Researcher: A tyrosine on one of the target's strands offers its ring to the binder, with acidic and hydrophobic side chains elsewhere in the site. The target is a bacterial DUF4390 domain-containing protein, and the design is a 71-residue minibinder.

Target sequence: MASLCQVRSSYGQEAQISDFTVTNSEKHLLLYLTVTDWFTADMEAAIHNGIPITFAFAIDLYAKRSNWPDKKITAHEFNHVMEYDSLKKEYHIHRNEKGDSRVTSSLDDARKLMSEINGFKVLPLDELDPQVSYTIRAKAKLARKTMPRYFHYLVPFSSPWDFETKWHNLTLRLTL

Starting binder: MKKKFELPQPSYEQNGERYYGPPFSPDDAPLSKEEKLKDAERQYEILKRKLGENAAPTRAAALYIEFLKSQ

This is the structural model for those sequences.
């Protein structure tokens, strides 16, 4: 008899935003985050069969106002794309916000590049008011419209494969 | 007249740009020294895991932790 503990379904995972961290340089407000719980056995199979996977990220910054709705200061949208080259056995990751393409033979490295936002420049620091509280939020989702039509046959129904995180929110004010 | 952020906390310079520890806290109330330190240590561990111990943002976070301990 095989193991009593079995992975019931890779479809049961729900992707989440984690490691949500805001810092600054002298010039910019910087955002770090990680998408977790997105990588399933079926997603891995799709990638290795040459199906490119695209994540769409949305990042918004709002200023809080007394007795008035929050004001959207800036909004950003960009993509990460992962492809597998089976002839070279290499992963290619394009990061729109970095303007780069990275190549690695390590799946673990490819997964990190795909799922992480590191030091994203949200806004020049001199556009922030020290007396104002801000809310920064981020969401990530699978950009299904950019995927091959046959991808729908690999995702048998409305499963957790419809990868979309909730908005992760953090409200900040200047530390004195 | 606009006021710019002037953060007297320690910083770390790399490639012509200075990096600081976390300059913001949760909105609700001023954090205690202990709460600031716990949050700073959490952020340091995140940055260390993502970027490595020697990356400028990680080093700036480490310096900020030492700054908080010295107060």
């Amino acid at each position: 008899m095989a193991s009593l503990c079995q992975v019931r379904s890779s479809y049961g995972q729900e992707a989440q935003i984690s490691d949500f961290t805001v810092t600054n340089s002298e010039k910019h407000l910087l955002l770090y985050l990680t998408v977790t719980d997105w990588f399933t056995a079926d997603m891995e199979a799709a990638i290795h069969n040459g199906i490119p996977i695209t994540f769409a990220f949305a990042i918004d910054l709002y200023a809080k106002r007394s007795n008035w709705p929050d004001k959207k200061i800036t909004a950003h949208e960009f993509n990460h794309v992962m492809e597998y080259d089976s002839l070279k056995k290499e992963y290619h990751i394009h990061r729109n916000e970095k303007g780069d393409s990275r190549v690695t033979s390590s799946l673990d490295d490819a997964r990190k590049l795909m799922s992480e936002i590191n030091g994203f420049k949200v806004l020049p620091l001199d556009e922030l008011d020290p007396q104002v509280s801000y809310t920064i939020r981020a969401k990530a989702k699978l950009a299904r419209k950019t995927m091959p039509r046959y991808f729908h046959y690999l995702v048998p129904f409305s499963s957790p494969w419809d990868f979309e995180t909730k908005w992760h929110n953090l409200t900040l004010r200047l530390t004195l | 007249m606009k006021k710019k952020f002037e953060l007297p906390q320690p910083s770390y310079e790399q490639n012509g740009e200075r990096y600081y520890g976390p300059p913001f806290s949760p909105d609700d109330a001023p954090l205690s020294k202990e709460e600031k330190l716990k949050d700073a240590e959490r952020q340091y561990e995140i940055l260390k895991r993502k970027l490595g111990e020697n990356a400028a943002p990680t080093r700036a976070a480490a310096l900020y932790i030492e700054f908080l301990k010295s107060q």

How do they fit together?

Modeller: All structures and binding effects here are computed, not measured, and may be mistaken. The binder's second strand pairs with the target backbone at Asn24 and Glu26. The following loop sets binder Phe24 among target leucines, and the first helix lies across that tyrosine, target Tyr32.

Researcher: What does Y19L/Q43N do, in the second strand and first helix?

Modeller: It is a large predicted loss. Binder Tyr19 rests against target Ser25 and Leu30, whereas leucine only grazes Asn24. Binder Asn43 still meets target Thr21, but the pose shifts. Losing the ring may be responsible, though neither swap is tested alone.

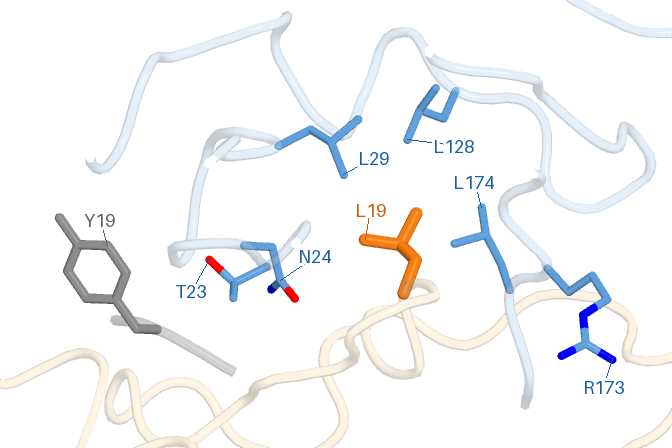
Y19L near target Asn24, Leu29 and Leu174, with the old binder laid onto the new pose, the old side chain gray, the new orange and target residues blue. Throughout, dashed lines are the polar contacts of just the one model drawn; the discussion ignores those that don't recur across predictions.

Researcher: And the loop swaps G21Y/P30Y?

Modeller: That variant comes out behind in the prediction. Neither tyrosine finds a lasting contact, and hydrogen bonds from binder Arg18 to target Glu26 and binder Asp27 to target Ser133 disappear. Glycine and proline have unusual backbone preferences, so replacing them may disturb the loop.

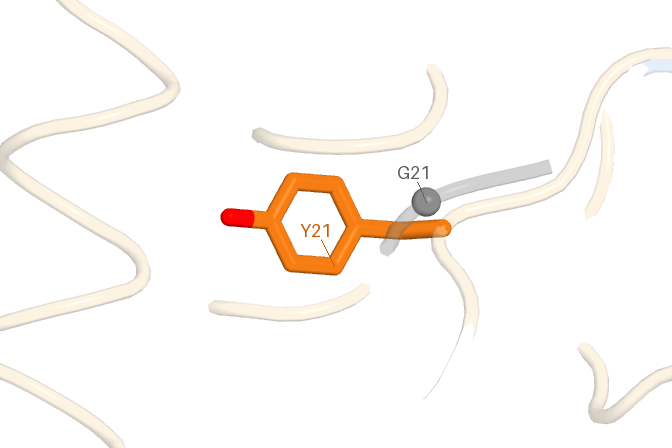
G21Y, with no target residue near enough to draw.

Researcher: What about R18D, in the second strand?

Modeller: The modelled interaction gets much weaker. Binder Arg18 lies against target Glu26. Aspartate keeps the backbone pairing there but brings two negative charges together, and their repulsion probably contributes. Binder Tyr20 also loses its backbone bond to target Asn24.

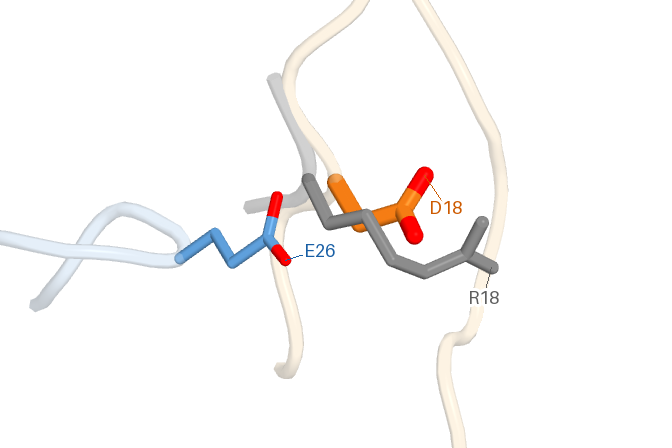
R18D beside target Glu26.

Researcher: How does I46F fare in the first helix?

Modeller: It ranks far worse. Binder Ile46 sits against target Asp19, but with phenylalanine the binder cannot be placed reliably, so no new contacts can explain the result.

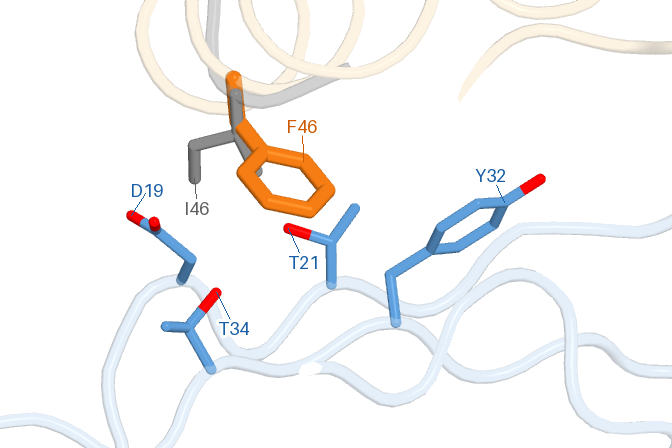
I46F with target Asp19, Thr21, Tyr32 and Thr34.

Researcher: And R49E, a turn further along?

Modeller: The prediction is about level. Binder Arg49's salt bridge to target Asp19 goes, and glutamate merely brushes target Lys112. That bridge seems dispensable.

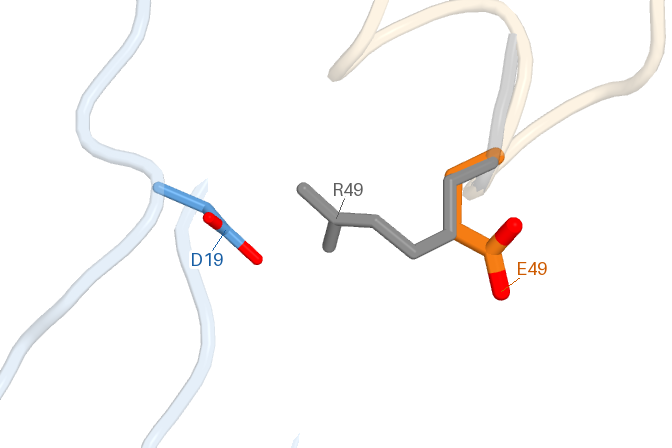
R49E with target Asp19.

Researcher: What happens with L7F, in the loop near the N-terminus?

Modeller: It brings a predicted gain and becomes the baseline. Leucine hardly reaches target Asn24, while phenylalanine settles against Asn24, Leu125 and Leu176. The larger ring plausibly covers hydrophobic surface that leucine leaves open. Binder Arg18 also gains a salt bridge to target Glu26.

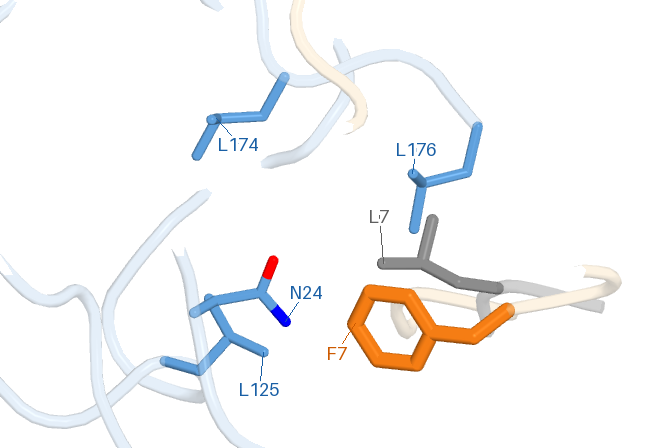
L7F among target Asn24, Leu125, Leu174 and Leu176.

Researcher: What about G16Y, just before the second strand?

Modeller: It falls far behind the new baseline in the prediction. Binder Gly16 only skims target Glu26, and the variant has no dependable pose. The loop may need glycine's flexibility, but the contacts cannot show that.

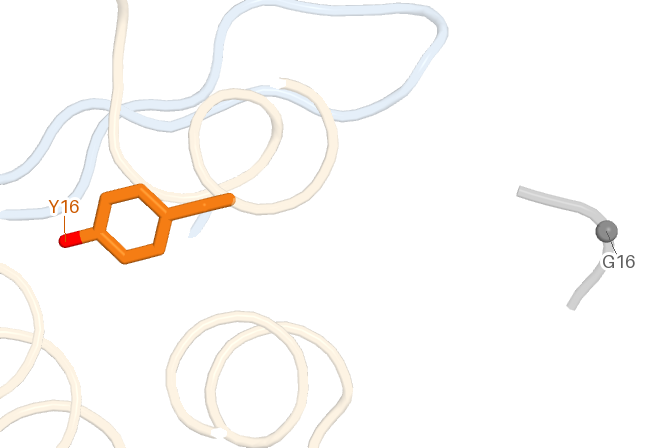
G16Y laid onto the earlier design's pose, with no target residue close enough to draw.

Researcher: And L47V/P57H, one swap in each helix?

Modeller: The pair is predicted to be very harmful. Binder Leu47 and Pro57 both touch target Tyr32. Histidine adds hydrogen bonds to target Thr23 and Tyr32, but the shorter valine loses contact, and binder Arg18 loses its salt bridge. Either swap could be responsible, and new hydrogen bonds evidently guarantee nothing.

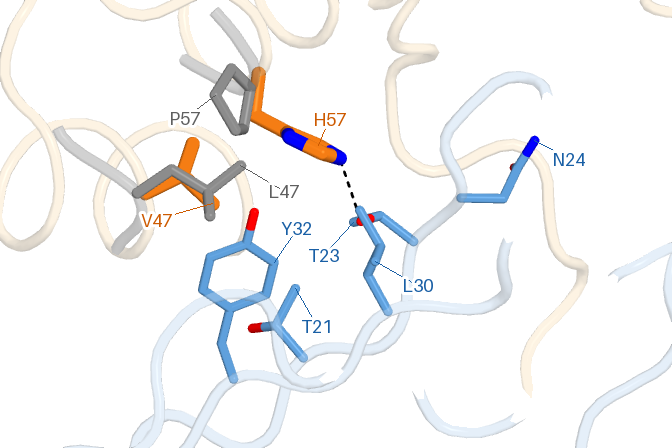
L47V/P57H with target Thr21, Thr23, Leu30 and Tyr32.

Researcher: How about R18Q/F24Y, in the strand and following loop?

Modeller: It ranks about the same. Binder Gln18 gives up the salt bridge to target Glu26 but keeps the other contacts there. Binder Tyr24 stays among target Leu29, Leu172 and Leu174 and adds a hydrogen bond to Asn24. Unless the effects cancel, position 18 can do without a positive charge.

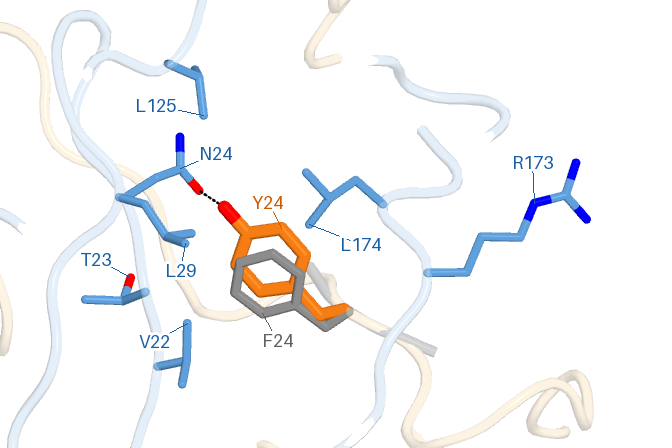
F24Y with target Val22, Asn24, Leu29 and Leu174.

Researcher: What does S25I do in that loop?

Modeller: It is predicted to be harmless, with no real gain. Like serine, isoleucine pairs its backbone with target Arg173, and it also leans on Arg173 and Thr175. The backbone bond probably matters more than the side chain.

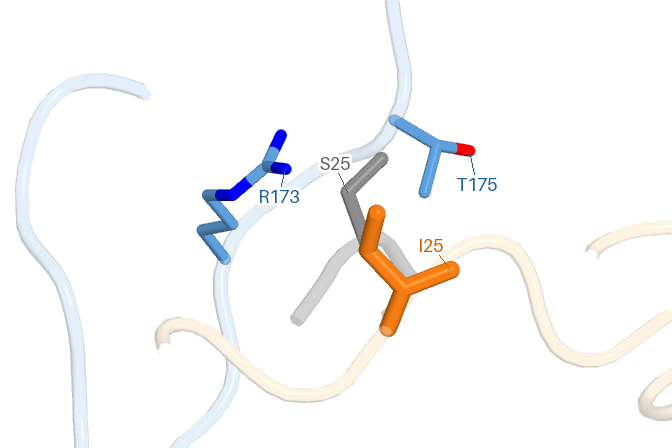
S25I with target Arg173 and Thr175.

Researcher: And D27N/L47F, in the loop and first helix?

Modeller: The modelled interaction hardly changes. Binder position 27 trades a hydrogen bond to target Ser133 for backbone pairing with Thr171, while binder Asp28 takes over at Ser133. Binder Phe47 keeps target Tyr32 and reaches Thr21, but binder Lys50 slips off Tyr32. These exchanges may balance.

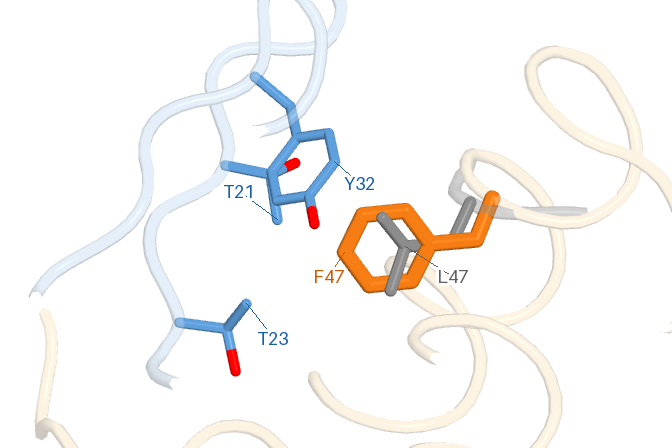
L47F with target Thr21, Thr23 and Tyr32.

Researcher: What about R49H in the first helix?

Modeller: It ties with the baseline, more or less. Histidine loses the salt bridge to target Asp19 and the hydrogen bond to Lys112. As with glutamate, this suggests binder Arg49 contributes little.

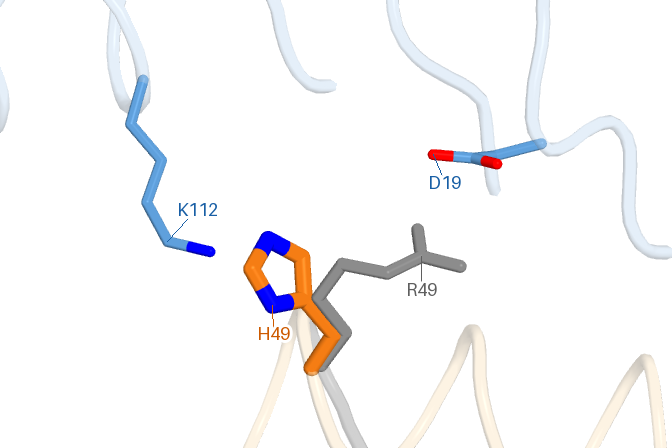
R49H with target Asp19 and Lys112.

Researcher: How do the loop swaps P22M/D27T fare?

Modeller: They come out ahead in the prediction and join L7F in the baseline. Binder Met22, like the proline, scarcely meets the target, and Thr27 gives up aspartate's bond to target Ser133. Elsewhere, binder Asp28 bonds to Ser133, binder Gln43 turns its contact with target Thr21 into a hydrogen bond, and binder Lys3 reaches target Gln131. The benefit may be indirect, and neither swap can take sole credit.

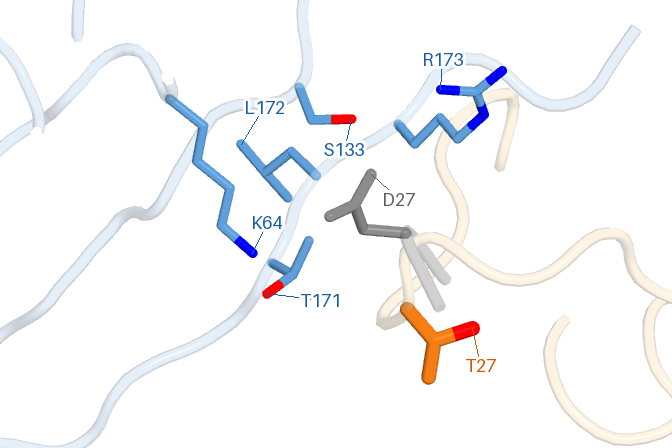
D27T with target Lys64, Ser133, Thr171 and Arg173.

Researcher: And E17Y, in the second strand?

Modeller: There is no clear predicted change. Tyrosine keeps glutamate's hydrogen bond to target Ser25 and adds one to His28, but leaves Glu26 and Lys27. Its binder neighbours Arg18 and Tyr19 also shed contacts, perhaps offsetting the addition.

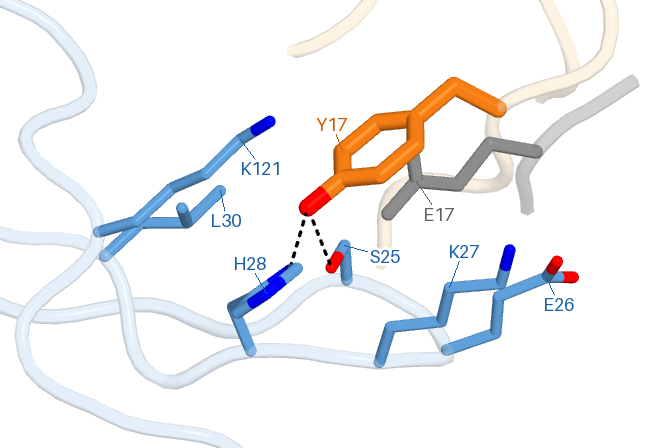
E17Y with target Ser25, Glu26, Lys27 and His28.

Researcher: What about A29K/F67W, in the loop and second helix?

Modeller: The ranking stays much the same. Neither position holds a contact with the target before or after, which fits, although binder Phe24 loses touch with target Leu174.

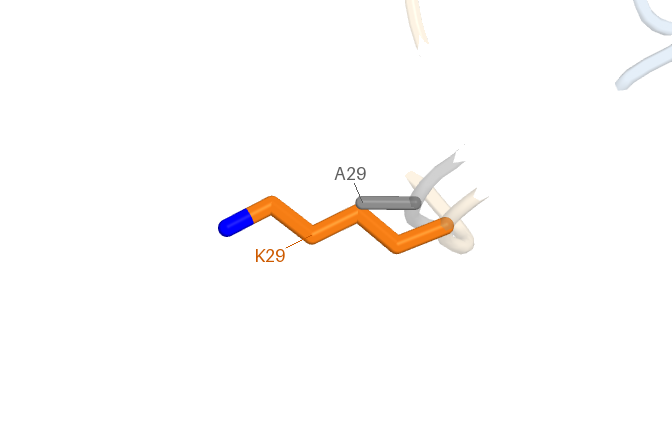
A29K, with no target residue within drawing range.

Researcher: And D28A/L47Y, in the loop and first helix?

Modeller: The modelled interaction gets weaker. Alanine makes a backbone hydrogen bond with target Arg173 but forfeits aspartate's salt bridge to Lys64 and bond to Ser133. Binder Tyr47 keeps target Tyr32 and adds Thr23, while binder Gln43 loses its bonds to target Thr21 and Val22. The lost polar contacts are a likely cause, but the swaps are not separated.

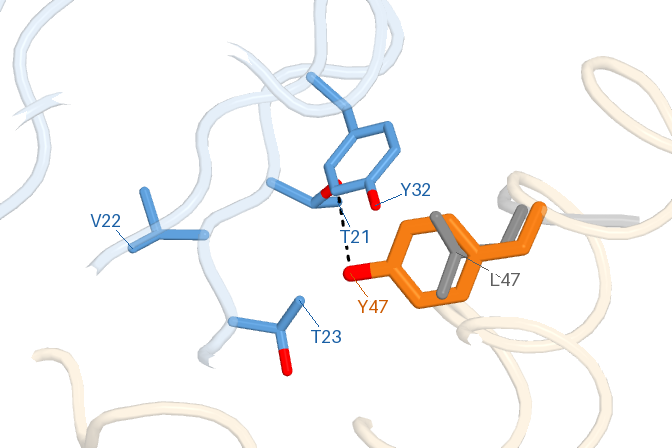
L47Y with target Thr21, Val22, Thr23 and Tyr32.

Researcher: What does K2H/I46Y do, at the N-terminus and in the first helix?

Modeller: It is roughly neutral in the prediction. Histidine loses binder Lys2's bond to the backbone of target Asp126. Binder Tyr46 keeps target Asp19 and Thr21 and adds Phe20. A ring can therefore fit here, at least in this variant, so bulk alone does not explain I46F.

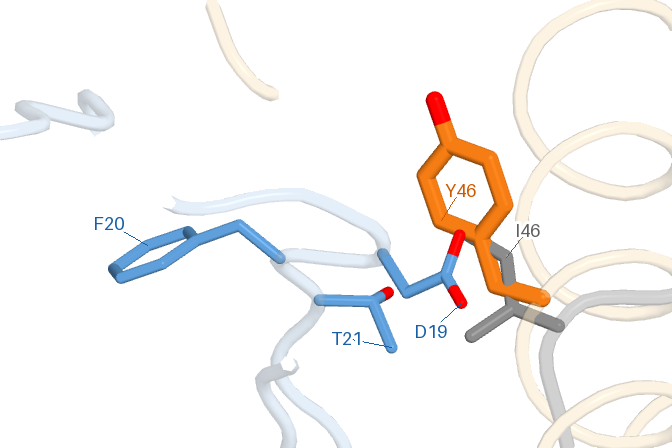
I46Y with target Asp19, Phe20 and Thr21.

Researcher: Which design is best overall?

Modeller: The one carrying L7F/P22M/D27T. It ranks far better than the start, and its interface is predicted with confidence.

Final binder: MKKKFEFPQPSYEQNGERYYGMPFSPTDAPLSKEEKLKDAERQYEILKRKLGENAAPTRAAALYIEFLKSQ

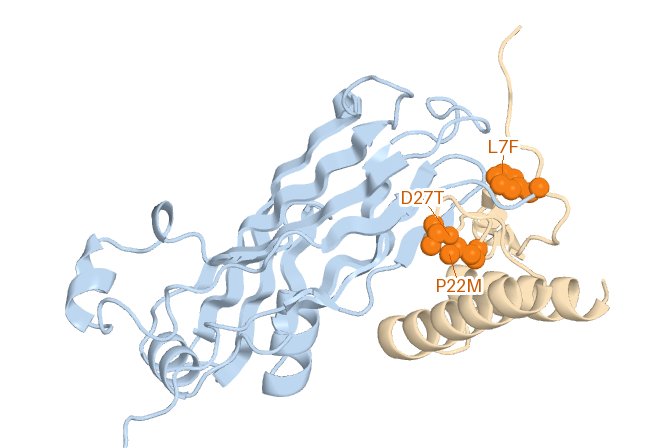
The final complex, with the target pale blue, the binder pale orange and side chains that differ from the start as orange spheres.

Researcher: So what does this target want from a binder?

Modeller: The predictions favor aromatic rings against the target's leucines: phenylalanine at binder position 7, and phenylalanine or tyrosine at 24. They also favor keeping the backbone pairing of binder residues 18 and 20 with target Glu26 and Asn24, and of binder residue 25 with target Arg173. On the helix, leucine or perhaps phenylalanine at 47 suits target Tyr32. Binder Lys50 bonds to target Thr34, Glu116 and Asn118, though no swap tests it. In the binder's loop, Met22 with Thr27 is preferred, alongside an Asp28 that reaches target Lys64 and Ser133.

Binder positions 17, 25 and 49 tolerate the swaps tried. The predictions argue against an acid at 18 facing target Glu26, and against G16Y and I46F. Less certainly, since these swaps come in pairs, they discourage shrinking binder Tyr19 or Leu47, removing Asp28's charge, and putting tyrosines in place of Gly21 and Pro30.